The target is an (S)-ureidoglycine aminohydrolase cupin domain-containing protein from Clonostachys, with the sequence: MPIEYKQGGFANQSAELPQVAPNVRAFMKDSLSSRSKVPLTAGYFRLEKDKKQSIVYEFDEVKCFIEGECTISDEVGTKVTVHAGDIVLFNNGTTATFQCESDSSALAFYCVQRSRM

The starting design is a 92-residue minibinder, with the sequence: QKFREEIVEFIRDELKNSDFSEKSKKHLNVILDVLEDDDDDDEDIRQQLQWILRRWFPGVLQAPEQGDGDDDDDDVKEFIQTLMRFLQEFAQ

Predicted structure:
């Protein structure tokens, strides 16, 4: 199909995001994925108050934050506190560390250069 | 916890005795950090690792894969796939 459409506001989708693991207060789901050889996959990510979580990026990813705030750092000492409206690019190979310290959650849209999970 | 200690020792030995790329070492260190979290039980850790590995390598766990030995990323994928199999067998 030329256009693929996923109905739903981010507020409703945030409440329905599956938890990634029982011991991790991170929630995400891939919503749409293109069919090219190097696909784009889009979805939503919610992070609640928890200990620091680190991830190595295998793919380029952009997050646009919609609500709340969290702290993001990388392996070379970059550290930012992101808020609604902020955009972060995670280059392939980055080790990023996330922490949400407030009782309110952080919500982001993401687009990542990988197949749907 | 003995299950996790055995895997941690295996990964640390492989890091000492094998020529992993710096990117592959980063992956293995994240796995070690997860495995060494004393506050979580083994089943929760297994599910977290499964999610992490699926996020890193979408679709790879279900594709037939042979490591030819000349690509460090292929070697790491085989190692991670083997670790995932061990974790899945533990849950059975």
């Amino acid at each position: 199909m030329p256009i693929e459409y996923k109905q739903g506001g981010f507020a409703n989708q945030s409440a329905e995001l599956p938890q990634v693991a029982p011991n991790v207060r991170a929630f995400m789901k891939d919503s749409l994925s293109s069919r090219s050889k190097v696909p784009l996959t889009a979805g939503y990510f919610r992070l609640e108050k928890d200990k620091k979580q680190s991830i190595v990026y295998e793919f380029d990813e952009v997050k646009c934050f919609i609500e709340g705030e969290c702290t993001i750092s990388d392996e070379v000492g970059t550290k930012v506190t992101v808020h609604a409206g902020d955009i972060v690019l995670f280059n392939n190979g980055t080790t990023a560390t996330f922490q949400c310290e407030s009782d309110s959650s952080a919500l982001a849209f993401y687009c990542v250069q990988r197949s749907r999970m | 916890q003995k299950f996790r200690e055995e895997i941690v020792e295996f990964i640390r030995d492989e890091l000492k005795n094998s020529d992993f790329s710096e990117k592959s070492k980063k992956h293995l260190n994240v796995i070690l950090d997860v495995l060494e979290d004393d506050d979580d039980d083994d089943e929760d850790i297994r599910q977290q690792l499964q999610w992490i590995l699926r996020r890193w390598f979408p679709g790879v766990l279900q594709a037939p894969e042979q490591g030819d030995g000349d690509d460090d990323d292929d070697d790491v994928k085989e190692f991670i796939q083997t670790l995932m199999r061990f974790l899945q067998e533990f849950a059975q």

The site spans several strands and loops of the target. Ile55 and Val56 offer a hydrophobic strand surface, followed by acidic Glu58 and by Phe59, which lies near the C-terminal residues Arg114 to Met117. Another part of the site is formed by the loop from Val20 to Val24. The binder meets these surfaces with its second and third helices and the loop between them.

All structures and changes in affinity described here come from computation, not experiment. Each round makes substitutions in the template, the best design so far, and is judged against it.

## Round 1: V30I and Q48K

With V30I and Q48K, predicted affinity decreases. In the template, binder Val30 in helix 2 just grazes target Ser54 and Val56, while Gln48 in helix 3 rests against target Ala21 and Val24 and hydrogen-bonds to Asn23. The variant cannot be placed reliably on the target, so its contacts are unknown. Lysine may suit this uncharged loop poorly, but either substitution could be responsible, and neither is kept.

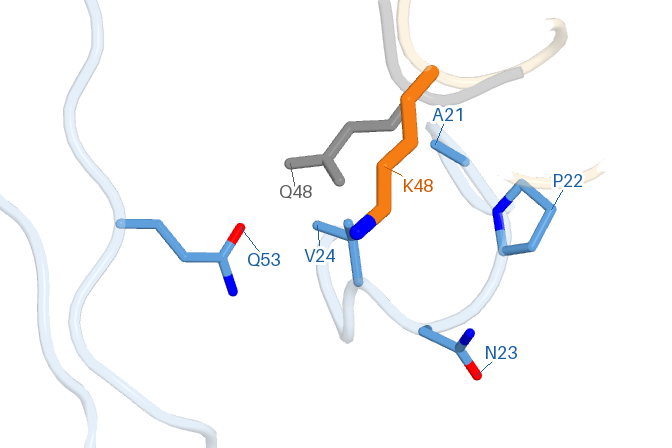
Q48K beside target Ala21, Asn23 and Val24, with the old side chain in gray, the new one in orange and target residues in blue. Only one of the repeated predictions is pictured each time, with dashes for its possible hydrogen bonds; the discussion ignores those that don't recur across predictions.

## Round 2: D44S and Q47Y

Predicted affinity decreases when D44S and Q47Y are made in helix 3. Both original side chains lie against target Pro22, and binder Asp44 also meets target Asn23. Again no dependable model of the complex emerges, so contacts cannot explain the loss. The starting design remains the template.

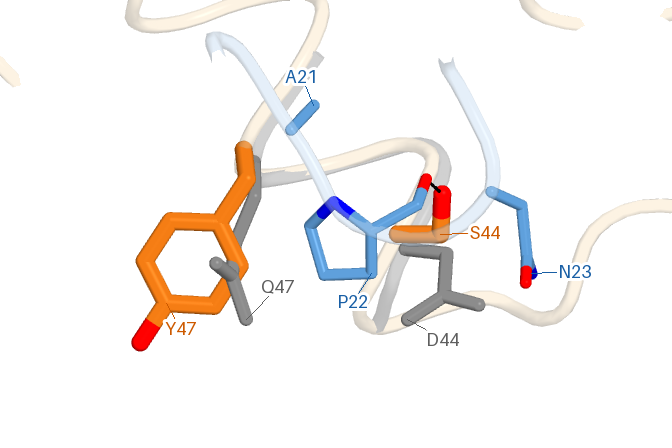
D44S and Q47Y beside target Ala21, Pro22 and Asn23.

## Round 3: D44K and R55A

The pair D44K and R55A leaves predicted affinity about the same. Binder Lys44 touches target Pro22 and Asn23, as the aspartate did. Further along helix 3, Ala55 retains contact with target Met117 but gives up Ile55 and a salt bridge to Glu61. It also removes a positive charge near target Lys63 and Arg114, so losses and gains may cancel. The pair is not adopted.

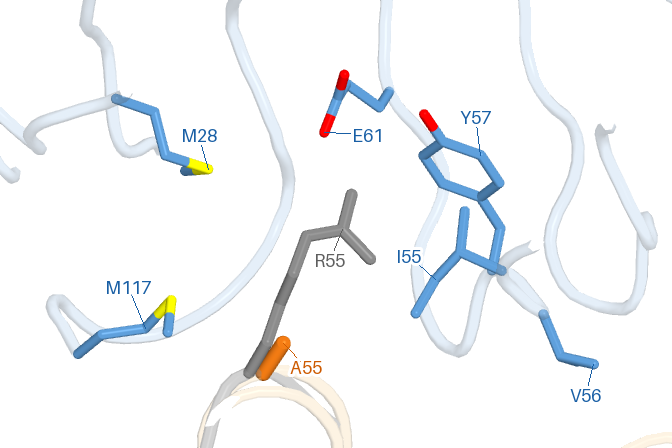
R55A with target Ile55, Glu61 and Met117.

## Round 4: P58L

The single substitution P58L greatly increases predicted affinity. In helix 3, Pro58 sits against target Phe59, Arg114 and Ser115; the leucine meets Phe59, Arg114 and Met117. Binder Gln62 also settles against target Phe59 and Arg114, although binder Trp51 loses its methionine contacts and Arg55 its salt bridge.

Leucine offers more hydrophobic surface and restores the backbone NH that proline lacks, so better packing and a more regular helix may both contribute. This variant becomes the template.

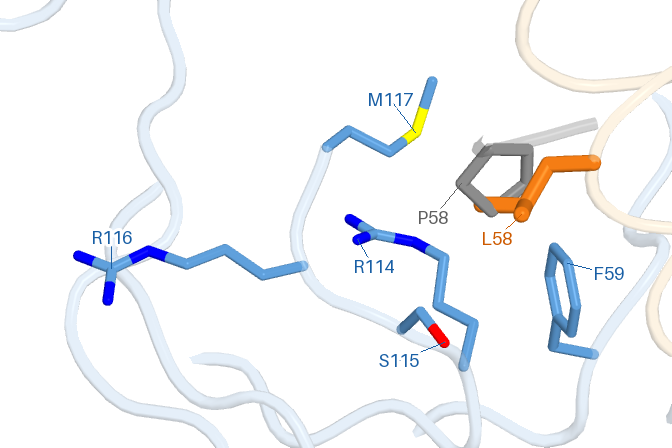
P58L among target Phe59, Arg114, Ser115 and Met117.

## Round 5: R55K and L58A

When R55K is combined with L58A, predicted affinity decreases. Binder Lys55 keeps target Met117 but loses Ile55, and binder Ala58 makes no lasting contact where leucine reached target Phe59, Arg114 and Met117. A methyl group is probably too short for this patch, though the lysine may share the cost. Both substitutions are discarded.

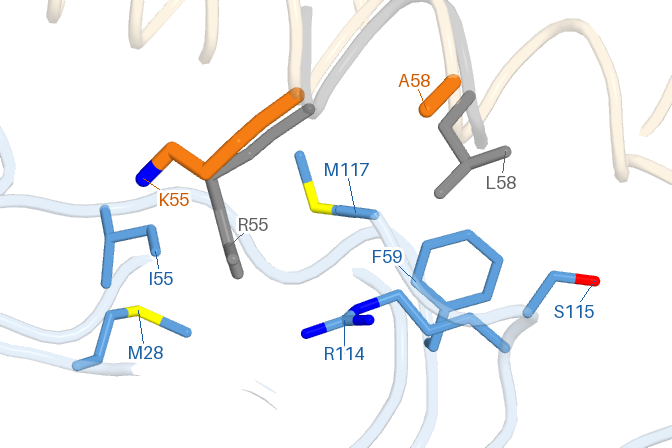
R55K and L58A with target Ile55, Phe59, Arg114 and Met117.

## Round 6: I45M and L58I

Little changes in predicted affinity with I45M and L58I. Binder position 45 is peripheral: isoleucine only brushes target Asn23, and methionine finds no stable partner. Binder Ile58 holds target Met117 but not Phe59 or Arg114, while binder Trp51 regains target Met28. A bulky aliphatic residue at 58 may matter more than its exact contacts. The template stays as it is.

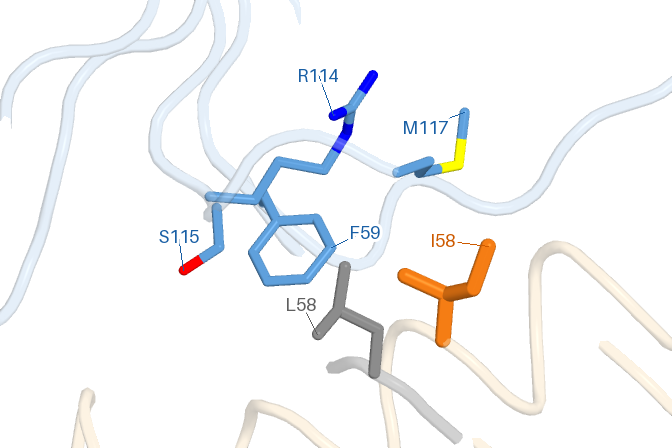
L58I facing target Phe59, Arg114 and Met117.

## Round 7: R55K and Q62K

Introducing R55K and Q62K in helix 3 decreases predicted affinity. This time binder Lys55 keeps target Ile55 and loses Met117. Binder Lys62 preserves the glutamine's contact with target Phe59 and a hydrogen bond to Ser115, but leaves Arg114 and shifts its backbone hydrogen bond from Ser115 to Arg116. Added positive charge near these arginines may be unfavorable. However, R55K also features in the loss of round 5, so the cause is unresolved. Neither is retained.

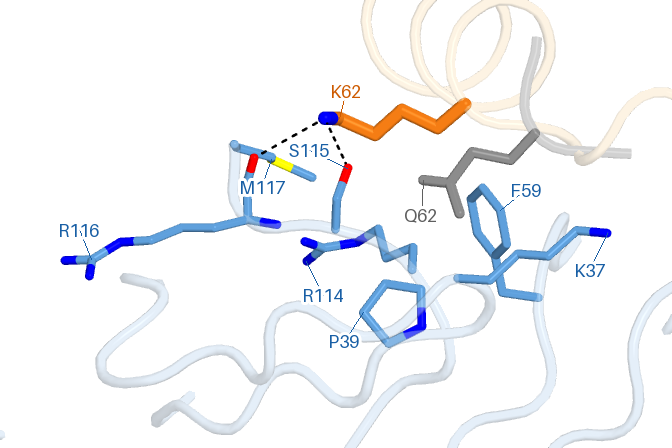
Q62K near target Phe59, Arg114, Ser115 and Arg116.

## Round 8: H27E and D37S

Predicted affinity holds roughly steady after H27E and D37S. In helix 2, Glu27 still lies on target Val56, but the histidine's hydrogen bond to target Glu58 gives way to a pairing of like charges. In the binder loop, Ser37 forfeits the salt bridge to target Lys51. These changes alone do not explain the result; renewed contact of binder Trp51 with target Met28 and Met117 may compensate. The template is unchanged.

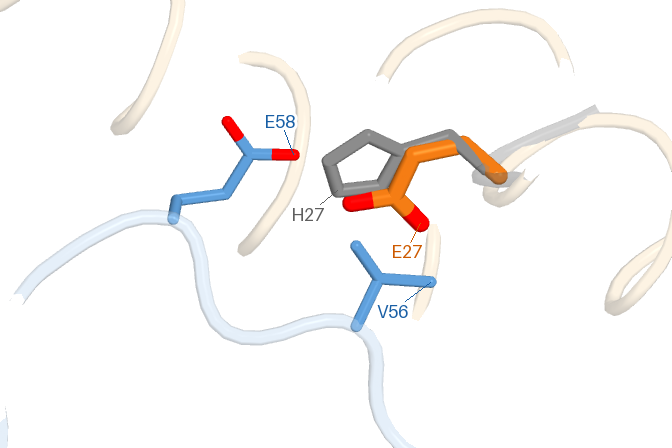
H27E next to target Val56 and Glu58.

## Round 9: E14A

E14A has no appreciable effect on predicted affinity. The position is in binder helix 1, where neither glutamate nor alanine engages the target consistently, so there is apparently little to gain or lose. The glutamate stays.

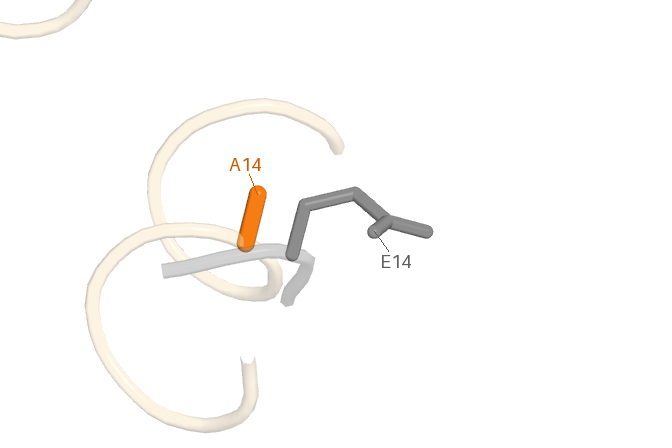
E14A, with no target residue close enough to be drawn.

## Round 10: V30G

On making V30G, predicted affinity decreases. Binder Val30 rests on target Ser54 in this template, and glycine has no side chain to do so. Binder Gln62 also parts from target Phe59. Because glycine favors a flexible backbone, the loss may reflect a less stable helix 2 as well as missing packing. Valine is retained.

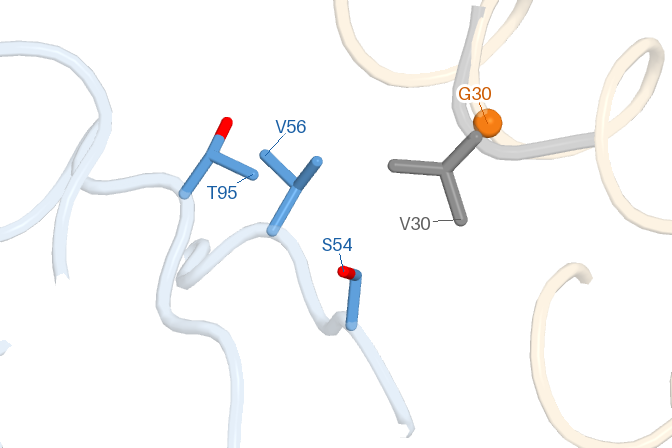
V30G opposite target Ser54, Val56 and Thr95.

## Round 11: K23Q and D44E

Together, K23Q and D44E decrease predicted affinity. Lys23 in helix 2 forms a salt bridge with target Glu58; glutamine substitutes a hydrogen bond while preserving contacts with target Asn92 and Gly93. Binder Glu44 stays on target Asn23 but loses Pro22. The missing charge pair is a plausible cause, although the two effects cannot be separated. The variant is set aside.

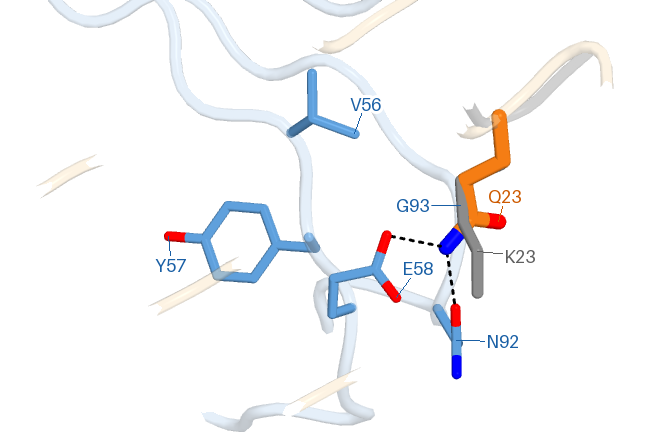
K23Q with target Glu58, Asn92 and Gly93.

## Round 12: D40S and D44A

With D40S and D44A, predicted affinity increases. In the binder loop, Ser40 maintains the aspartate's packing and hydrogen bond with target Asn23, without its salt bridge to Lys51. In helix 3, Ala44 touches target Pro22 and Asn23 as before, and binder Trp51 recovers target Met28.

The substituted residues acquire no new partners. One interpretation is that removing charge from this very acidic stretch lowers the cost of shedding water against an uncharged target loop. Both substitutions enter the template.

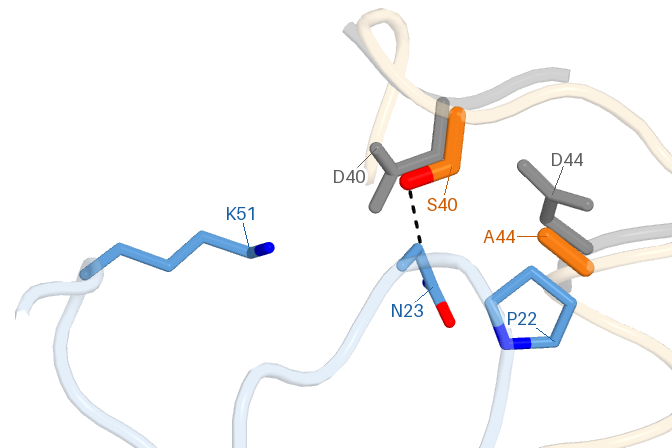
D40S and D44A beside target Pro22, Asn23 and Lys51.

## Round 13: K23R

Predicted affinity is essentially unchanged by K23R. Arginine reproduces the lysine's salt bridge to target Glu58 and hydrogen bond to Asn92, with some packing shifted from Glu58 to Asn92. Either long cationic side chain appears to serve, and lysine remains in place.

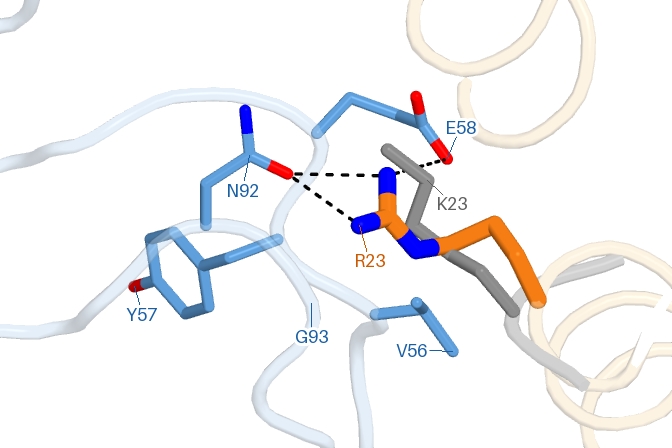
K23R near target Glu58, Asn92 and Gly93.

## Round 14: I52Y and R55Y

Placing I52Y and R55Y in helix 3 increases predicted affinity. Binder Ile52 has no persistent target contact, whereas Tyr52 reaches target Ile55 and hydrogen-bonds to the backbone of Val56. Binder Arg55 touches target Met117 but sits near the like charge of Arg114. The tyrosine replacing it spreads across target Ile55, Glu58, Phe59 and Met117 and hydrogen-bonds to the Glu58 backbone.

Tyrosine probably suits this surface because its ring covers hydrophobic side chains while its hydroxyl can pair with exposed backbone. The share due to each substitution is unknown, and both are carried forward.

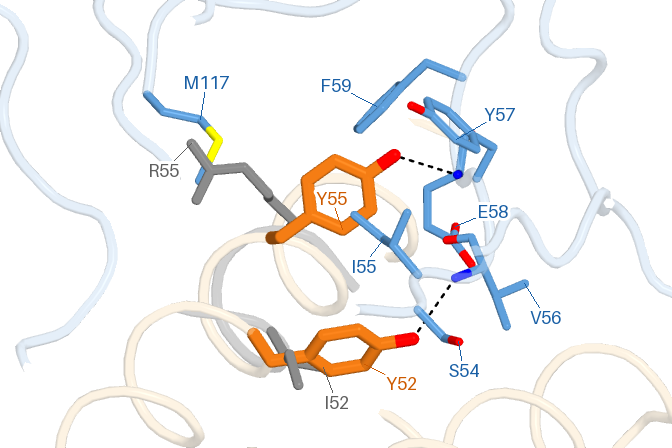
I52Y and R55Y against target Ile55, Val56, Glu58, Phe59 and Met117.

## Round 15: S40D

The reversion S40D leaves predicted affinity much as it was. Aspartate restores the salt bridge to target Lys51 and, like serine, hydrogen-bonds to Asn23. That bridge seems to bring little net benefit. The result also suggests that D44A supplied most of the gain in round 12, although the template has since changed. Serine is kept.

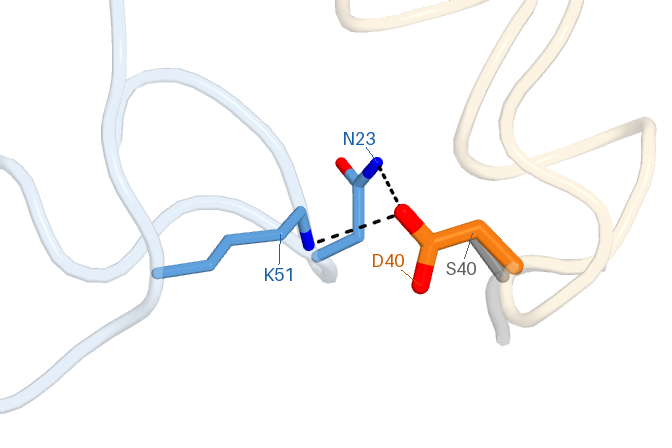
S40D with target Asn23 and Lys51.

## Round 16: K23R and A63R

No clear shift in predicted affinity follows K23R and A63R. Binder Arg23 preserves the polar contacts with target Glu58 and Asn92. In helix 3, Arg63 adds a salt bridge to the same glutamate, where alanine had no regular partner. A further cation may add little to an already paired carboxylate, and binder Gln62 and Gln66 lose packing on target Arg114 and Val38, respectively. The template stands.

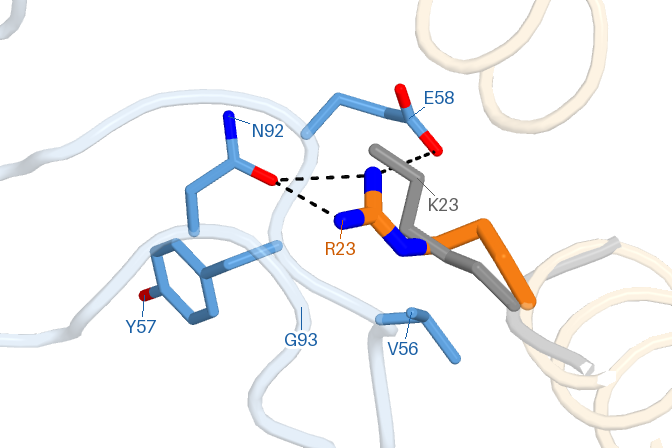
K23R alongside target Val56, Glu58 and Asn92.

## Round 17: K23R and D71P

Combining K23R with D71P gives about the same predicted affinity. Binder Arg23 again pairs with target Glu58 and Asn92, though without the lysine's packing on Val56 and Gly93. Position 71 lies in a binder loop that apparently tolerates proline, and neither residue there holds on to the target. The pair is not taken up.

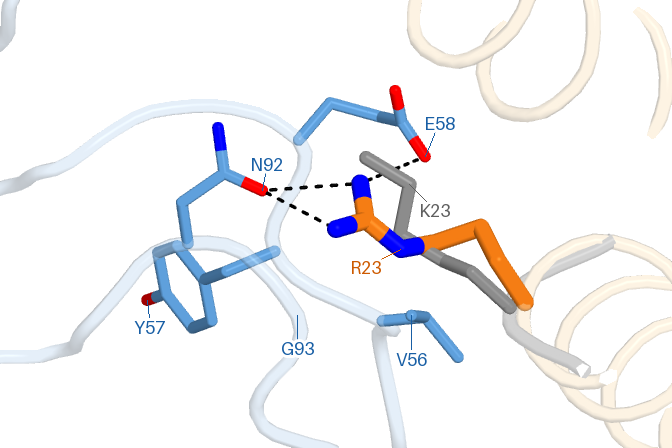
K23R with target Val56, Glu58, Asn92 and Gly93.

## Round 18: K23R and Q66L

After K23R and Q66L, predicted affinity stays roughly level. Binder Arg23 retains the salt bridge and hydrogen bond of the lysine. In helix 3, Leu66 extends the glutamine's contact with target Val38 to Phe59 and Gln113, while binder Gln62 trades a hydrogen bond to the target Gln113 backbone for one to Ser115. The contacts do not show why the added packing brings no gain. Neither substitution is adopted.

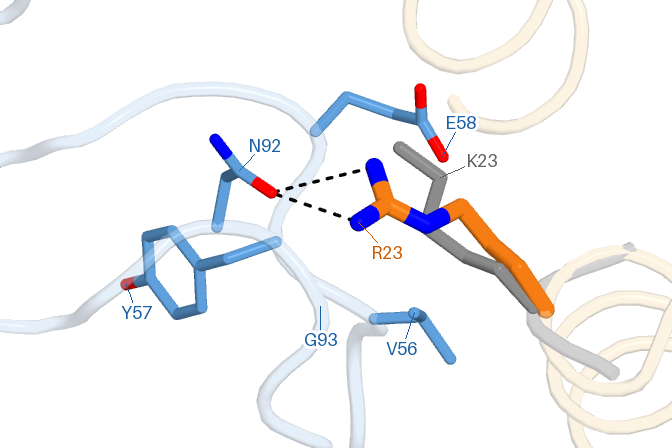
K23R facing target Glu58 and Asn92.

## What the target favors

The best design is the template from round 14, which carries D40S, D44A, I52Y, R55Y and P58L: QKFREEIVEFIRDELKNSDFSEKSKKHLNVILDVLEDDDSDDEAIRQQLQWYLRYWFLGVLQAPEQGDGDDDDDDVKEFIQTLMRFLQEFAQ

Its predicted affinity is far higher than that of the starting design, and its interface is modelled with confidence.

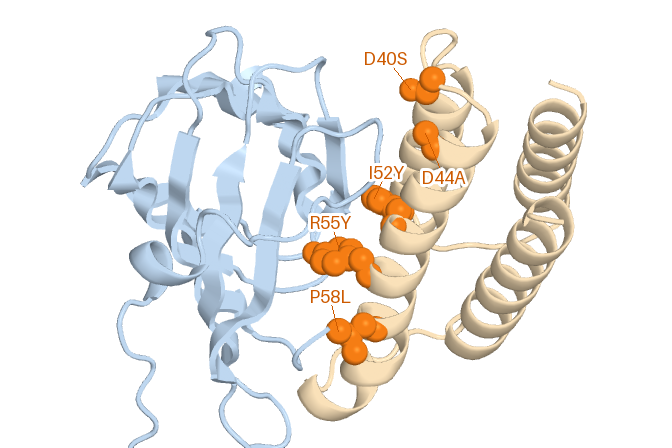
The final complex, with the target in pale blue, the binder in pale orange and side chains that differ from the start as orange spheres.

The predictions favor a hydrophobic and aromatic face on binder helix 3. The clearest preference is for leucine over proline at 58, against target Phe59 and Arg114, with isoleucine apparently tolerated. Tyrosines at binder 52 and 55 are favored as a pair, covering target Ile55 and bonding to nearby backbone, while binder Trp51 lies against target Val20, Met28, Ile55 and Met117. Binder Gln48 and Gln62 flank this face with hydrogen bonds, and alanine at 44 appears to suit the target's Asn23 loop.

On helix 2, the predictions support valine at 30 and either lysine or arginine at 23, opposite target Glu58. They disfavor glycine at binder 30 and, less certainly because these come only in pairs, alanine at 58, glutamine at 23 and lysine at 48, 55 or 62. Extra salt bridges bring little predicted benefit; the modelled gains come with nonpolar packing, hydrogen bonds to target backbone and fewer charges on the binding face.